Design review of an antibody Fv against a HigA antidote protein

The surface covered by this binder centred on a glutamate-rich helical stretch of a bacterial addiction module antidote protein of the HigA family. Phenylalanine, methionine and proline side chains lay among the acids, and adjoining loops and a further helical segment bordered the site. All structures and binding outcomes described here were computed predictions, and none was measured.

Target sequence: MSKQPKNPFHPGEMLLEEFLEPKGMTQAEFARQLGWTKARLNELIRGKRGITAESALDLADALGTSPKLWMNLQATYDLDRAISARNVA

Starting Fv: VH: QVQLVQSGAEVKKPGSSVKVSCKASGYDSEYQPTNWVRQAPGQGLEYLGIIRPLYGSTNYNEKFKGRVTITADKSTSTAYMELSSLRSEDTAVYYCARRTDPKEDYYHPKYVWGQGTMVTVSS VL: DVVMTQSPLSLPVTLGQPASISCRSSQSENPGFVPAAYYWFQQRPGQSPRRLIYQASKRDSGVPDRFSGSGSGTDFTLKISRVEAEDVGVYYCMQHLFRQETFGQGTKLEIK

Predicted complex (target, then binder):
Amino acid sequence: MSKQPKNPFHPGEMLLEEFLEPKGMTQAEFARQLGWTKARLNELIRGKRGITAESALDLADALGTSPKLWMNLQATYDLDRAISARNVA
Amino acid sequence: QVQLVQSGAEVKKPGSSVKVSCKASGYDSEYQPTNWVRQAPGQGLEYLGIIRPLYGSTNYNEKFKGRVTITADKSTSTAYMELSSLRSEDTAVYYCARRTDPKEDYYHPKYVWGQGTMVTVSS
Amino acid sequence: DVVMTQSPLSLPVTLGQPASISCRSSQSENPGFVPAAYYWFQQRPGQSPRRLIYQASKRDSGVPDRFSGSGSGTDFTLKISRVEAEDVGVYYCMQHLFRQETFGQGTKLEIK
Repeated sequence: MSKQPKNPFHPGEMLLEEFLEPKGMTQAEFARQLGWTKARLNELIRGKRGITAESALDLADALGTSPKLWMNLQATYDLDRAISARNVA
Repeated sequence: QVQLVQSGAEVKKPGSSVKVSCKASGYDSEYQPTNWVRQAPGQGLEYLGIIRPLYGSTNYNEKFKGRVTITADKSTSTAYMELSSLRSEDTAVYYCARRTDPKEDYYHPKYVWGQGTMVTVSS
Repeated sequence: DVVMTQSPLSLPVTLGQPASISCRSSQSENPGFVPAAYYWFQQRPGQSPRRLIYQASKRDSGVPDRFSGSGSGTDFTLKISRVEAEDVGVYYCMQHLFRQETFGQGTKLEIK
């Protein structure tokens, strides 16, 4: 319980803020590279869609990361949300 | 083109609070974080913190945690930075900064700064 | 806590000559092997800062090609191939590392 953030960090925030923005890459451009619709990518970025194993593989291939990075981010997000929900009165 | 327009200069007494606004023109306010930075006269840039309205998340420089509060109003595309328990050392120009994200076009994120807000804390 | 160290802090340069500013970070990755992003900003006298370089080496829109950035790991350099009068100002490196942004101390560039 100890050092979890009060505002859970969604994998979409990681994607946008740590990969796309620093590279100067638009969502439309990246969706094309992934073979995803813009809506699918936007839903991930906005936190309305989680990371599946298939999405993790696609992101890893496109960004040069391990797929485990994305799966771990999703798992950490889910856990942090569950902890926060139990702590709210 | 996105522009950041900040509220006007303020003169404050020690122990009071100040709230600086930063209004974005353009479409990108829902997604783009707003960073806050200050610069004391003759000094370098000092990071205060960030709000990410899309995720509802904030993060503050530990030096200011407890005295700084950053908020946003998505409906007006305005971010706010409030610094409480003001001291003379808080005399500085306060800047907001963020990226731009034009709707529906290919966009090339830019990093734009507001014009700065001078806050003078004097007894 | 990340510390960004710039060198030199004061840089007098003759017009038309090159200039070089170094920046070193105390931390380049973490958590989870997320790489840091590195930026260079210019602040001309009396103006707000502006971004020159993102992703360590990419010039922002409208930045002259005499500005270049390079580096890897924790060591980064901004170079100006031929200094012009309009380049007077203070230059800051910045690291963005997983929700944290940290500036260097600044390097004041002046014309001799």

Numbering is sequential along each chain and follows no antibody scheme. Each variant was made from, and compared with, the best design up to that point, called the parent sequence.

In the starting model, heavy R52, heavy S57 and light R99 converged on target E13, while heavy R99 paired with target E17 and E21. Light H96 hydrogen-bonded to target E18, light F98 rested against target F9 and M14, and heavy Y55 lay over target H10, G12 and E13.

The first variant carried heavy D28T+Y31D+P109N with light H96A, and it was predicted to bind more loosely than the parent sequence. Alanine could not supply the hydrogen bond that light H96 had made to target E18. Heavy D28 had no stable partner, and heavy Y31 and P109 had only grazed target R46 and E21, respectively. The histidine was therefore the most visible loss, but it was not changed alone, and the variant could not be placed reliably on the target.

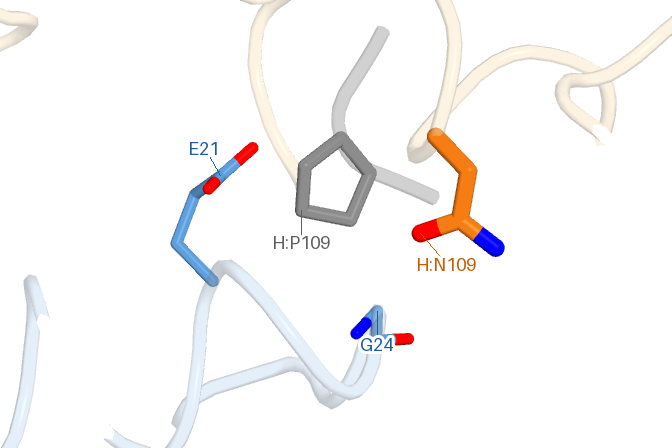
Heavy P109N on the parent pose near target E21 and G24, with the old side chain gray, the new one orange and target residues blue. In every panel, a dashed line is a polar contact in that particular model; a bond that most other predictions lack is treated as absent in the text.

Introducing heavy S57A+Y106L+Y107G with light G32R lowered the predicted affinity. Heavy S57 lost the hydroxyl that had bonded to target E13, and glycine removed the ring with which heavy Y107 had leaned on target T26. Heavy Y106 and light G32 had made only marginal contact. No dependable pose emerged, leaving the cost of each substitution unresolved.

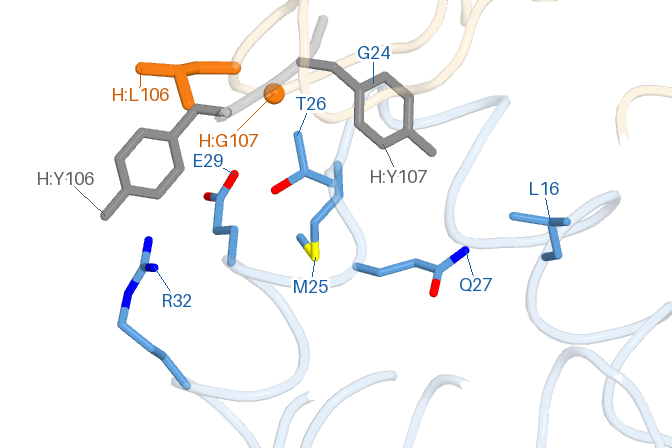
Heavy Y106L+Y107G overlaid on the parent pose beside target G24, M25, T26 and Q27.

As far as predicted binding went, light A37S was about neutral, and it was not carried forward. Serine sat against target P22 as alanine had, suggesting that either small side chain fitted. Elsewhere, the backbone of heavy T58 gained a hydrogen bond to target N7, while heavy Y55 lost one to the backbone of target E13.

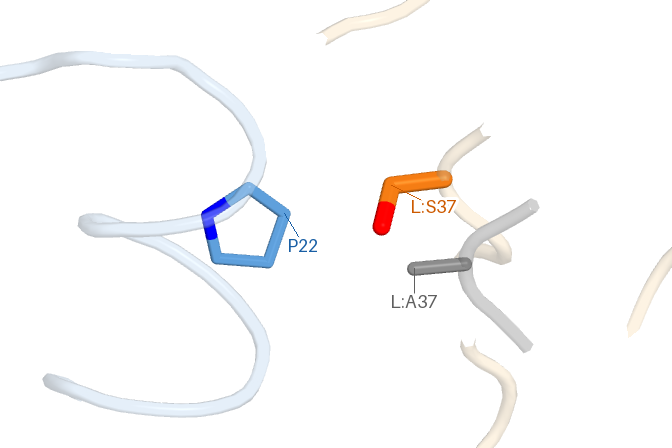
Light A37S beside target P22.

After heavy L54F, predicted affinity was reduced. The leucine in CDR-H2 had lain against target R46, and with phenylalanine the model found no convincing arrangement. The larger, more rigid ring may have fitted poorly beside the arginine, even though it kept the position hydrophobic.

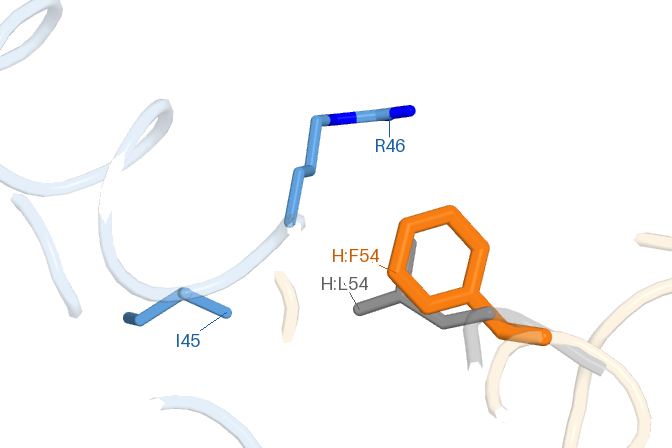
Heavy L54F with target I45 and R46.

For this binder, heavy Y31E+D101I with light Y54F+R99G hindered modelled binding. Light R99 had done two jobs, forming a salt bridge with target E13 and packing against target F9, and glycine could do neither. The other replaced residues had made little or no contact. Loss of the arginine was thus a plausible cause, although the new pose was too uncertain to confirm it.

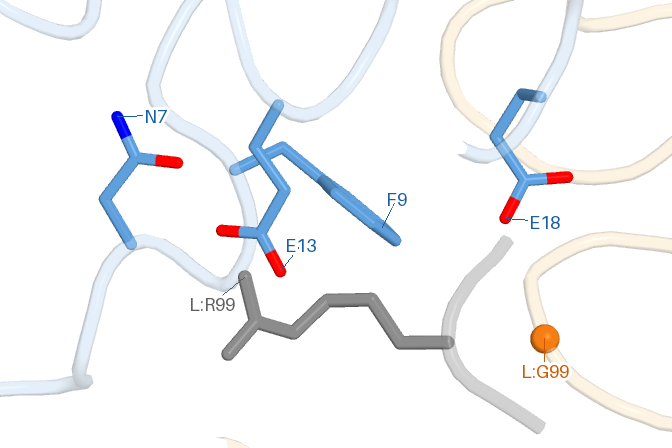
Light R99G with target N7, F9, E13 and E18.

Heavy Y55F was evaluated alone, and the resulting Fv was a looser predicted binder with no well-defined pose. The tyrosine had hydrogen-bonded to the target backbone at G12, E13 and I45. Phenylalanine kept the ring and removed only the hydroxyl, which suggested that this polar group helped anchor CDR-H2.

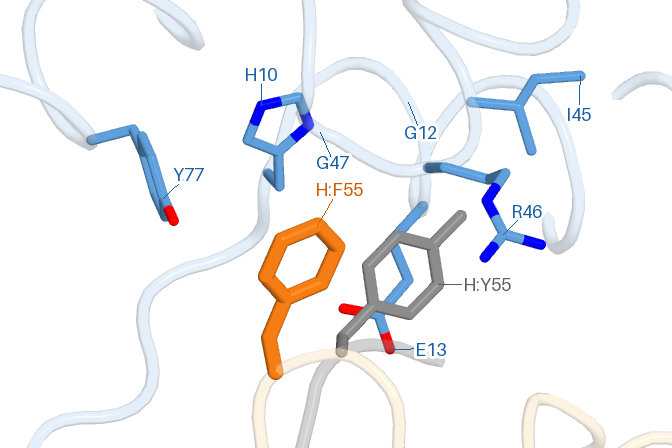
Heavy Y55F among target H10, G12, E13 and I45.

Introducing heavy Y55F+R99S with light H96S+F98Q lowered the computed affinity and left the binder's placement uncertain. Besides the tyrosine hydroxyl, this set removed the charge that heavy R99 had offered target E17 and E21. It also shortened the side chain facing target E18 and put a polar amide where a ring had met target F9 and M14. Any of these could have contributed.

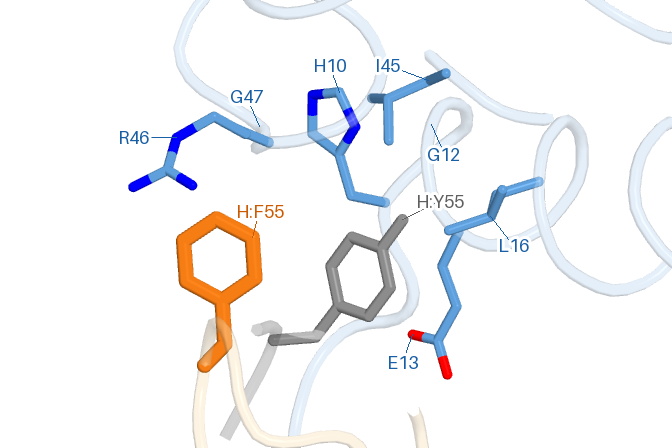
Heavy Y55F from the combined variant, laid onto the parent pose near target H10, G12, E13 and I45.

For binding in the model, heavy S57L was detrimental. Serine had given a hydrogen bond to target E13, whereas leucine offered no side-chain donor and brought nonpolar bulk toward the carboxylate. Without a reliable pose, the missing bond could not be separated from possible crowding.

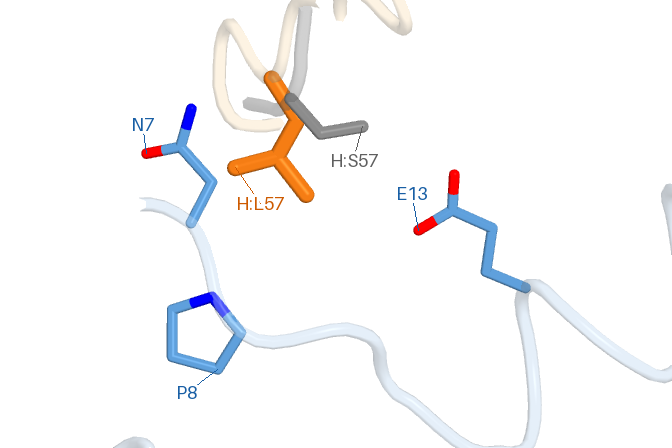
Heavy S57L on the parent pose with target N7, P8 and E13.

Following heavy E30Y with light V34N+A37Y+R99I, expected affinity was reduced, and the complex was poorly defined. Isoleucine could not reproduce the salt bridge from light R99 to target E13. Asparagine replaced a valine that had packed against target M14 and E18, and tyrosine needed far more room than alanine beside target P22. Heavy E30 had no steady contact, so the light-chain substitutions seemed the likelier causes.

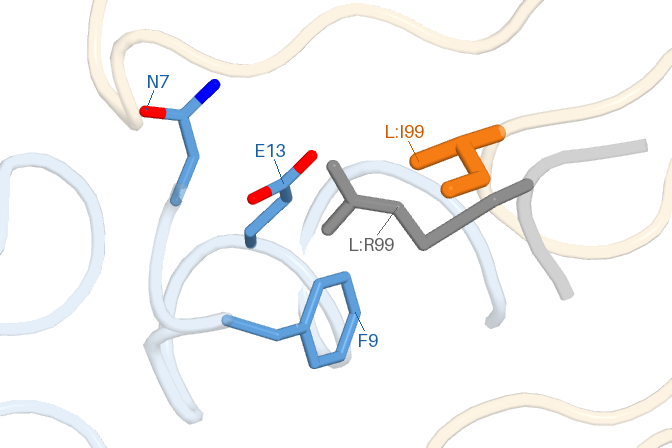
Light R99I overlaid on the parent pose near target N7, F9 and E13.

Heavy Y55R hindered predicted binding. Arginine can donate hydrogen bonds and might seem suited to nearby target E13, yet it gave no trustworthy pose. Taken with the phenylalanine result, this implied that the site preferred tyrosine's particular geometry, a flat ring holding a hydroxyl against the target backbone.

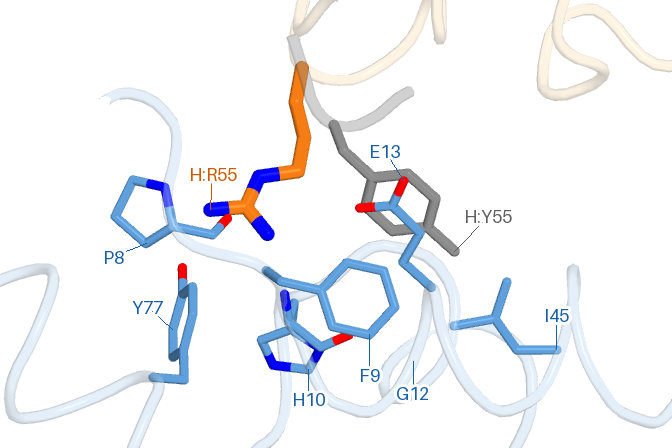
Heavy Y55R on the parent pose among target H10, G12, E13 and I45.

The next substitution evaluated was light F98L, and the Fv was predicted to bind far more tightly, becoming the parent sequence. Leucine kept the packing against target F9 and M14, added contact with target E18, and hydrogen-bonded to that glutamate through its own backbone. Light R99 gained a hydrogen bond to the backbone of target P8, and the heavy T58 backbone gained one to target N7, while light R51 lost its salt bridge with target E21. The smaller hydrophobic side chain may have let CDR-L3 settle closer while still covering the nonpolar patch.

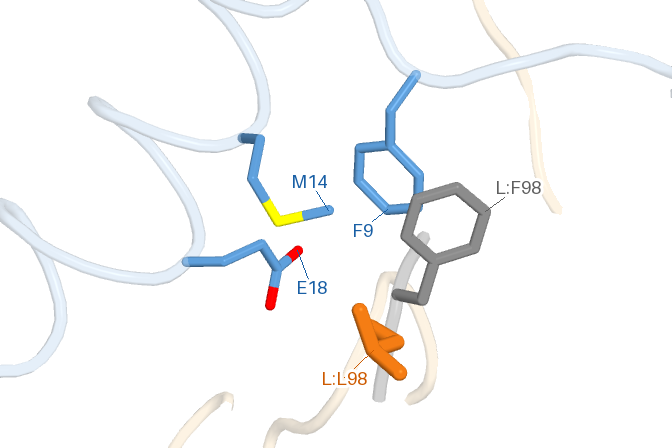
Light F98L with target F9, M14 and E18.

Introducing heavy R52L into this parent sequence sharply lowered its predicted affinity. The arginine had lain along target E13 and E17 and formed salt bridges with both. Leucine offered only nonpolar surface, and the model no longer settled on a pose. The position appeared to need a long, positively charged side chain between the acids.

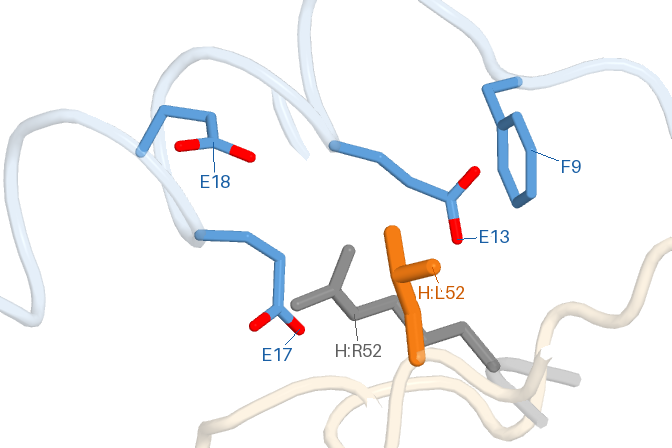
Heavy R52L with target F9, E13, E17 and E18.

In terms of computed binding, heavy Y55F+G56D with light L98Q+R99Y was strongly detrimental, and no credible pose remained. The heavy Y55 hydroxyl was again missing, and light 98 turned polar beside target F9 and M14. Light R99 gave up the side chain that had paired with target E13 and bonded to the backbone of target N7 and P8. Heavy G56 had only brushed target N7, but aspartate there added negative charge near an acidic surface. These effects may have compounded.

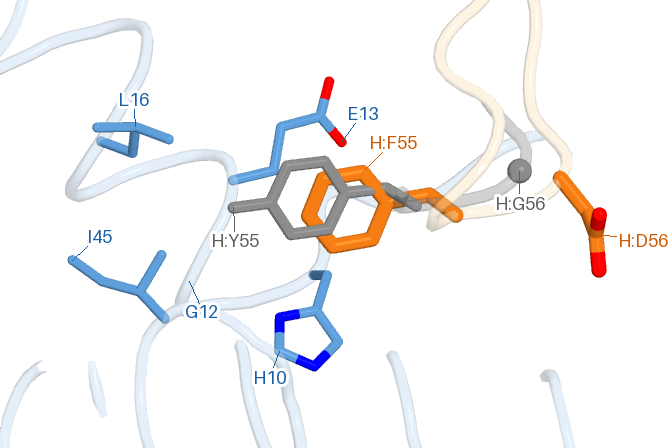
Heavy Y55F+G56D laid onto the parent pose with target H10, G12, E13 and I45.

After heavy R99T+P102F with light H96S+L98Q, predicted affinity was reduced, and the binder adopted a different pose. Heavy T99 bonded to the backbone of target E21 and touched target K23 and G24, replacing the salt bridges to target E17 and E21. Heavy F102 made a backbone hydrogen bond with target G24 and packed against target M25 and E29, where proline had made no lasting contact. Light S96 still bonded to target E18, but light Q98 only skimmed target F9. The new contacts apparently did not repay the lost charge pairing and hydrophobic packing.

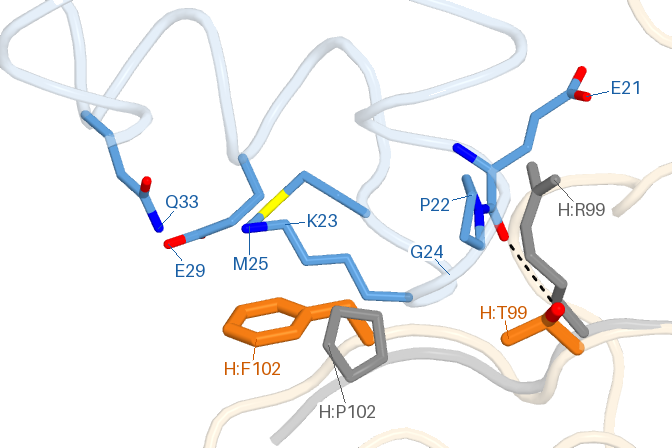
Heavy R99T+P102F near target E21, K23, G24, M25 and E29, with the parent binder laid onto the variant's pose.

For this binder, heavy Y31K+K103N+Y107V with light L97V helped predicted binding, and all four substitutions entered the parent sequence. The contacts did not explain the gain. Heavy Y31 had packed against and hydrogen-bonded to target R46, whereas lysine put a like charge nearby. Heavy V107 lost the tyrosine's contacts with target E21, G24, M25 and T26. Heavy 103 still had no stable partner, and light 97 still only grazed target E18. Also lost were the heavy R52 salt bridge to target E17, the heavy Y55 bond to the target E13 backbone and the light L98 packing on target E18. No single substitution could be credited.

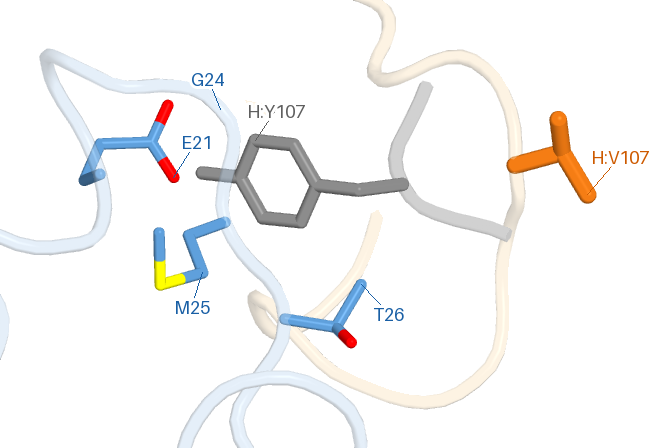
Heavy Y107V with target E21, G24, M25 and T26.

When light Y54L was evaluated, the result was a looser predicted binder than the parent sequence. This framework tyrosine had just reached target G24, and leucine made similarly faint contacts from target E21 through G24. Light R51 regained its salt bridge with target E21, so the contacts gave no clear reason for the decline.

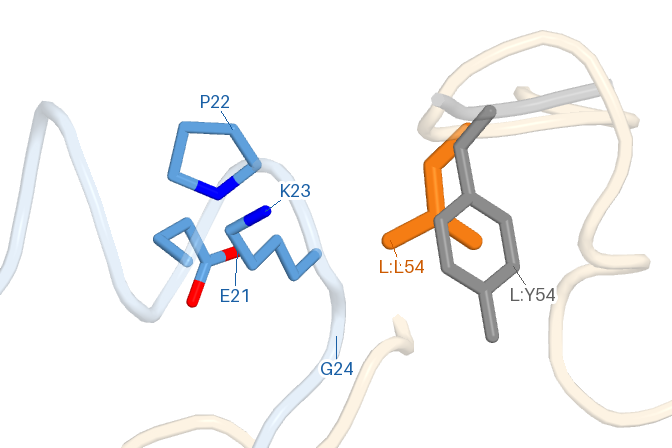
Light Y54L with target E21, P22, K23 and G24.

Introducing light V34T kept the modelled affinity about the same, and the parent sequence retained valine. Threonine, similar in shape but more polar, stayed against target F19 and lost contact with target M14. Neighbouring light F33 took up packing on that methionine, which may have compensated.

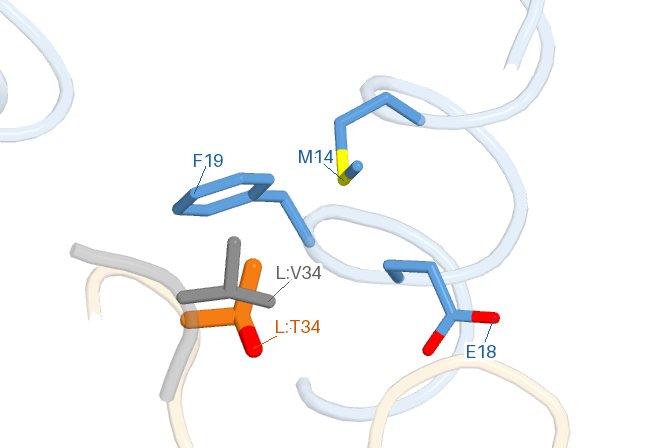
Light V34T with target M14, E18 and F19.

As for predicted binding, heavy R99Y+N103Y+E104S with light R99L was severely detrimental, and the Fv could not be positioned with confidence. Heavy N103 had no steady contact, and heavy E104 had scarcely reached target Q27 and N42. The two arginines, however, had between them formed salt bridges with target E13, E17 and E21. Removing both charges was the likeliest explanation, although neither substitution was isolated.

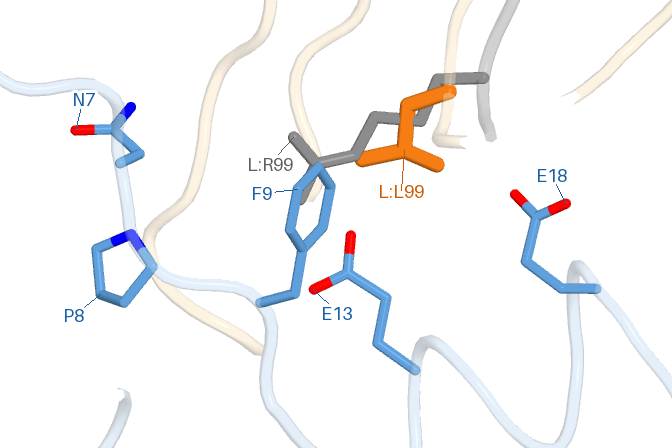
Light R99L with target N7, P8, F9, E13 and E18.

The best design overall carried heavy Y31K+K103N+Y107V and light L97V+F98L. It was predicted to bind far better than the starting Fv, and its interface was modelled with moderate confidence.

Final Fv: VH: QVQLVQSGAEVKKPGSSVKVSCKASGYDSEKQPTNWVRQAPGQGLEYLGIIRPLYGSTNYNEKFKGRVTITADKSTSTAYMELSSLRSEDTAVYYCARRTDPNEDYVHPKYVWGQGTMVTVSS VL: DVVMTQSPLSLPVTLGQPASISCRSSQSENPGFVPAAYYWFQQRPGQSPRRLIYQASKRDSGVPDRFSGSGSGTDFTLKISRVEAEDVGVYYCMQHVLRQETFGQGTKLEIK

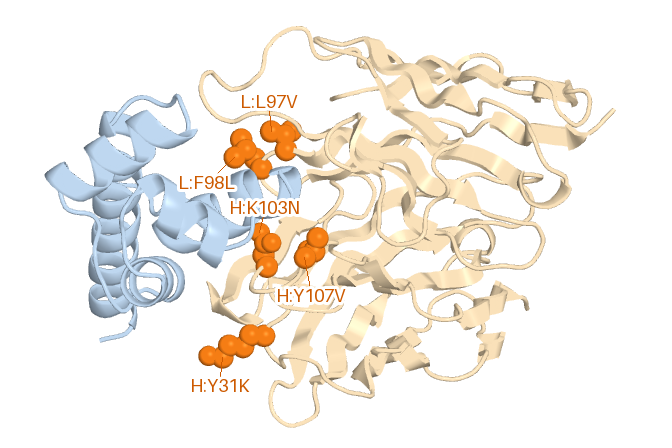
The whole final complex, with the target pale blue, the binder pale orange and side chains that differ from the start shown as orange spheres.

The predictions favored a binder that met the target's glutamates with arginines and hydrogen-bond donors. In the final model, heavy R52 paired with target E13 and E18, heavy R99 with target E17 and E21, and light R99 with target E13, while light H96 bonded to target E18. Of these, only heavy R52 was tested alone, so support for the others came from combined variants. Single substitutions also favored tyrosine at heavy 55 against the target backbone, a small hydroxyl-bearing residue at heavy 57 beside target E13, and leucine over phenylalanine at both heavy 54 and light 98. Light L98, covering target F9 and M14, gave the largest predicted gain.

Conservative polar substitutions were tolerated at light 34 and 37, next to target F19 and P22, while light 54 fared better as tyrosine than as leucine. The predictions argued against removing the interface arginines, replacing heavy Y55 or adding nonpolar bulk at heavy 54 or 57. Less directly, they also argued against putting glutamine at light 98, where the target's nonpolar patch was best served by a moderately sized hydrophobic side chain.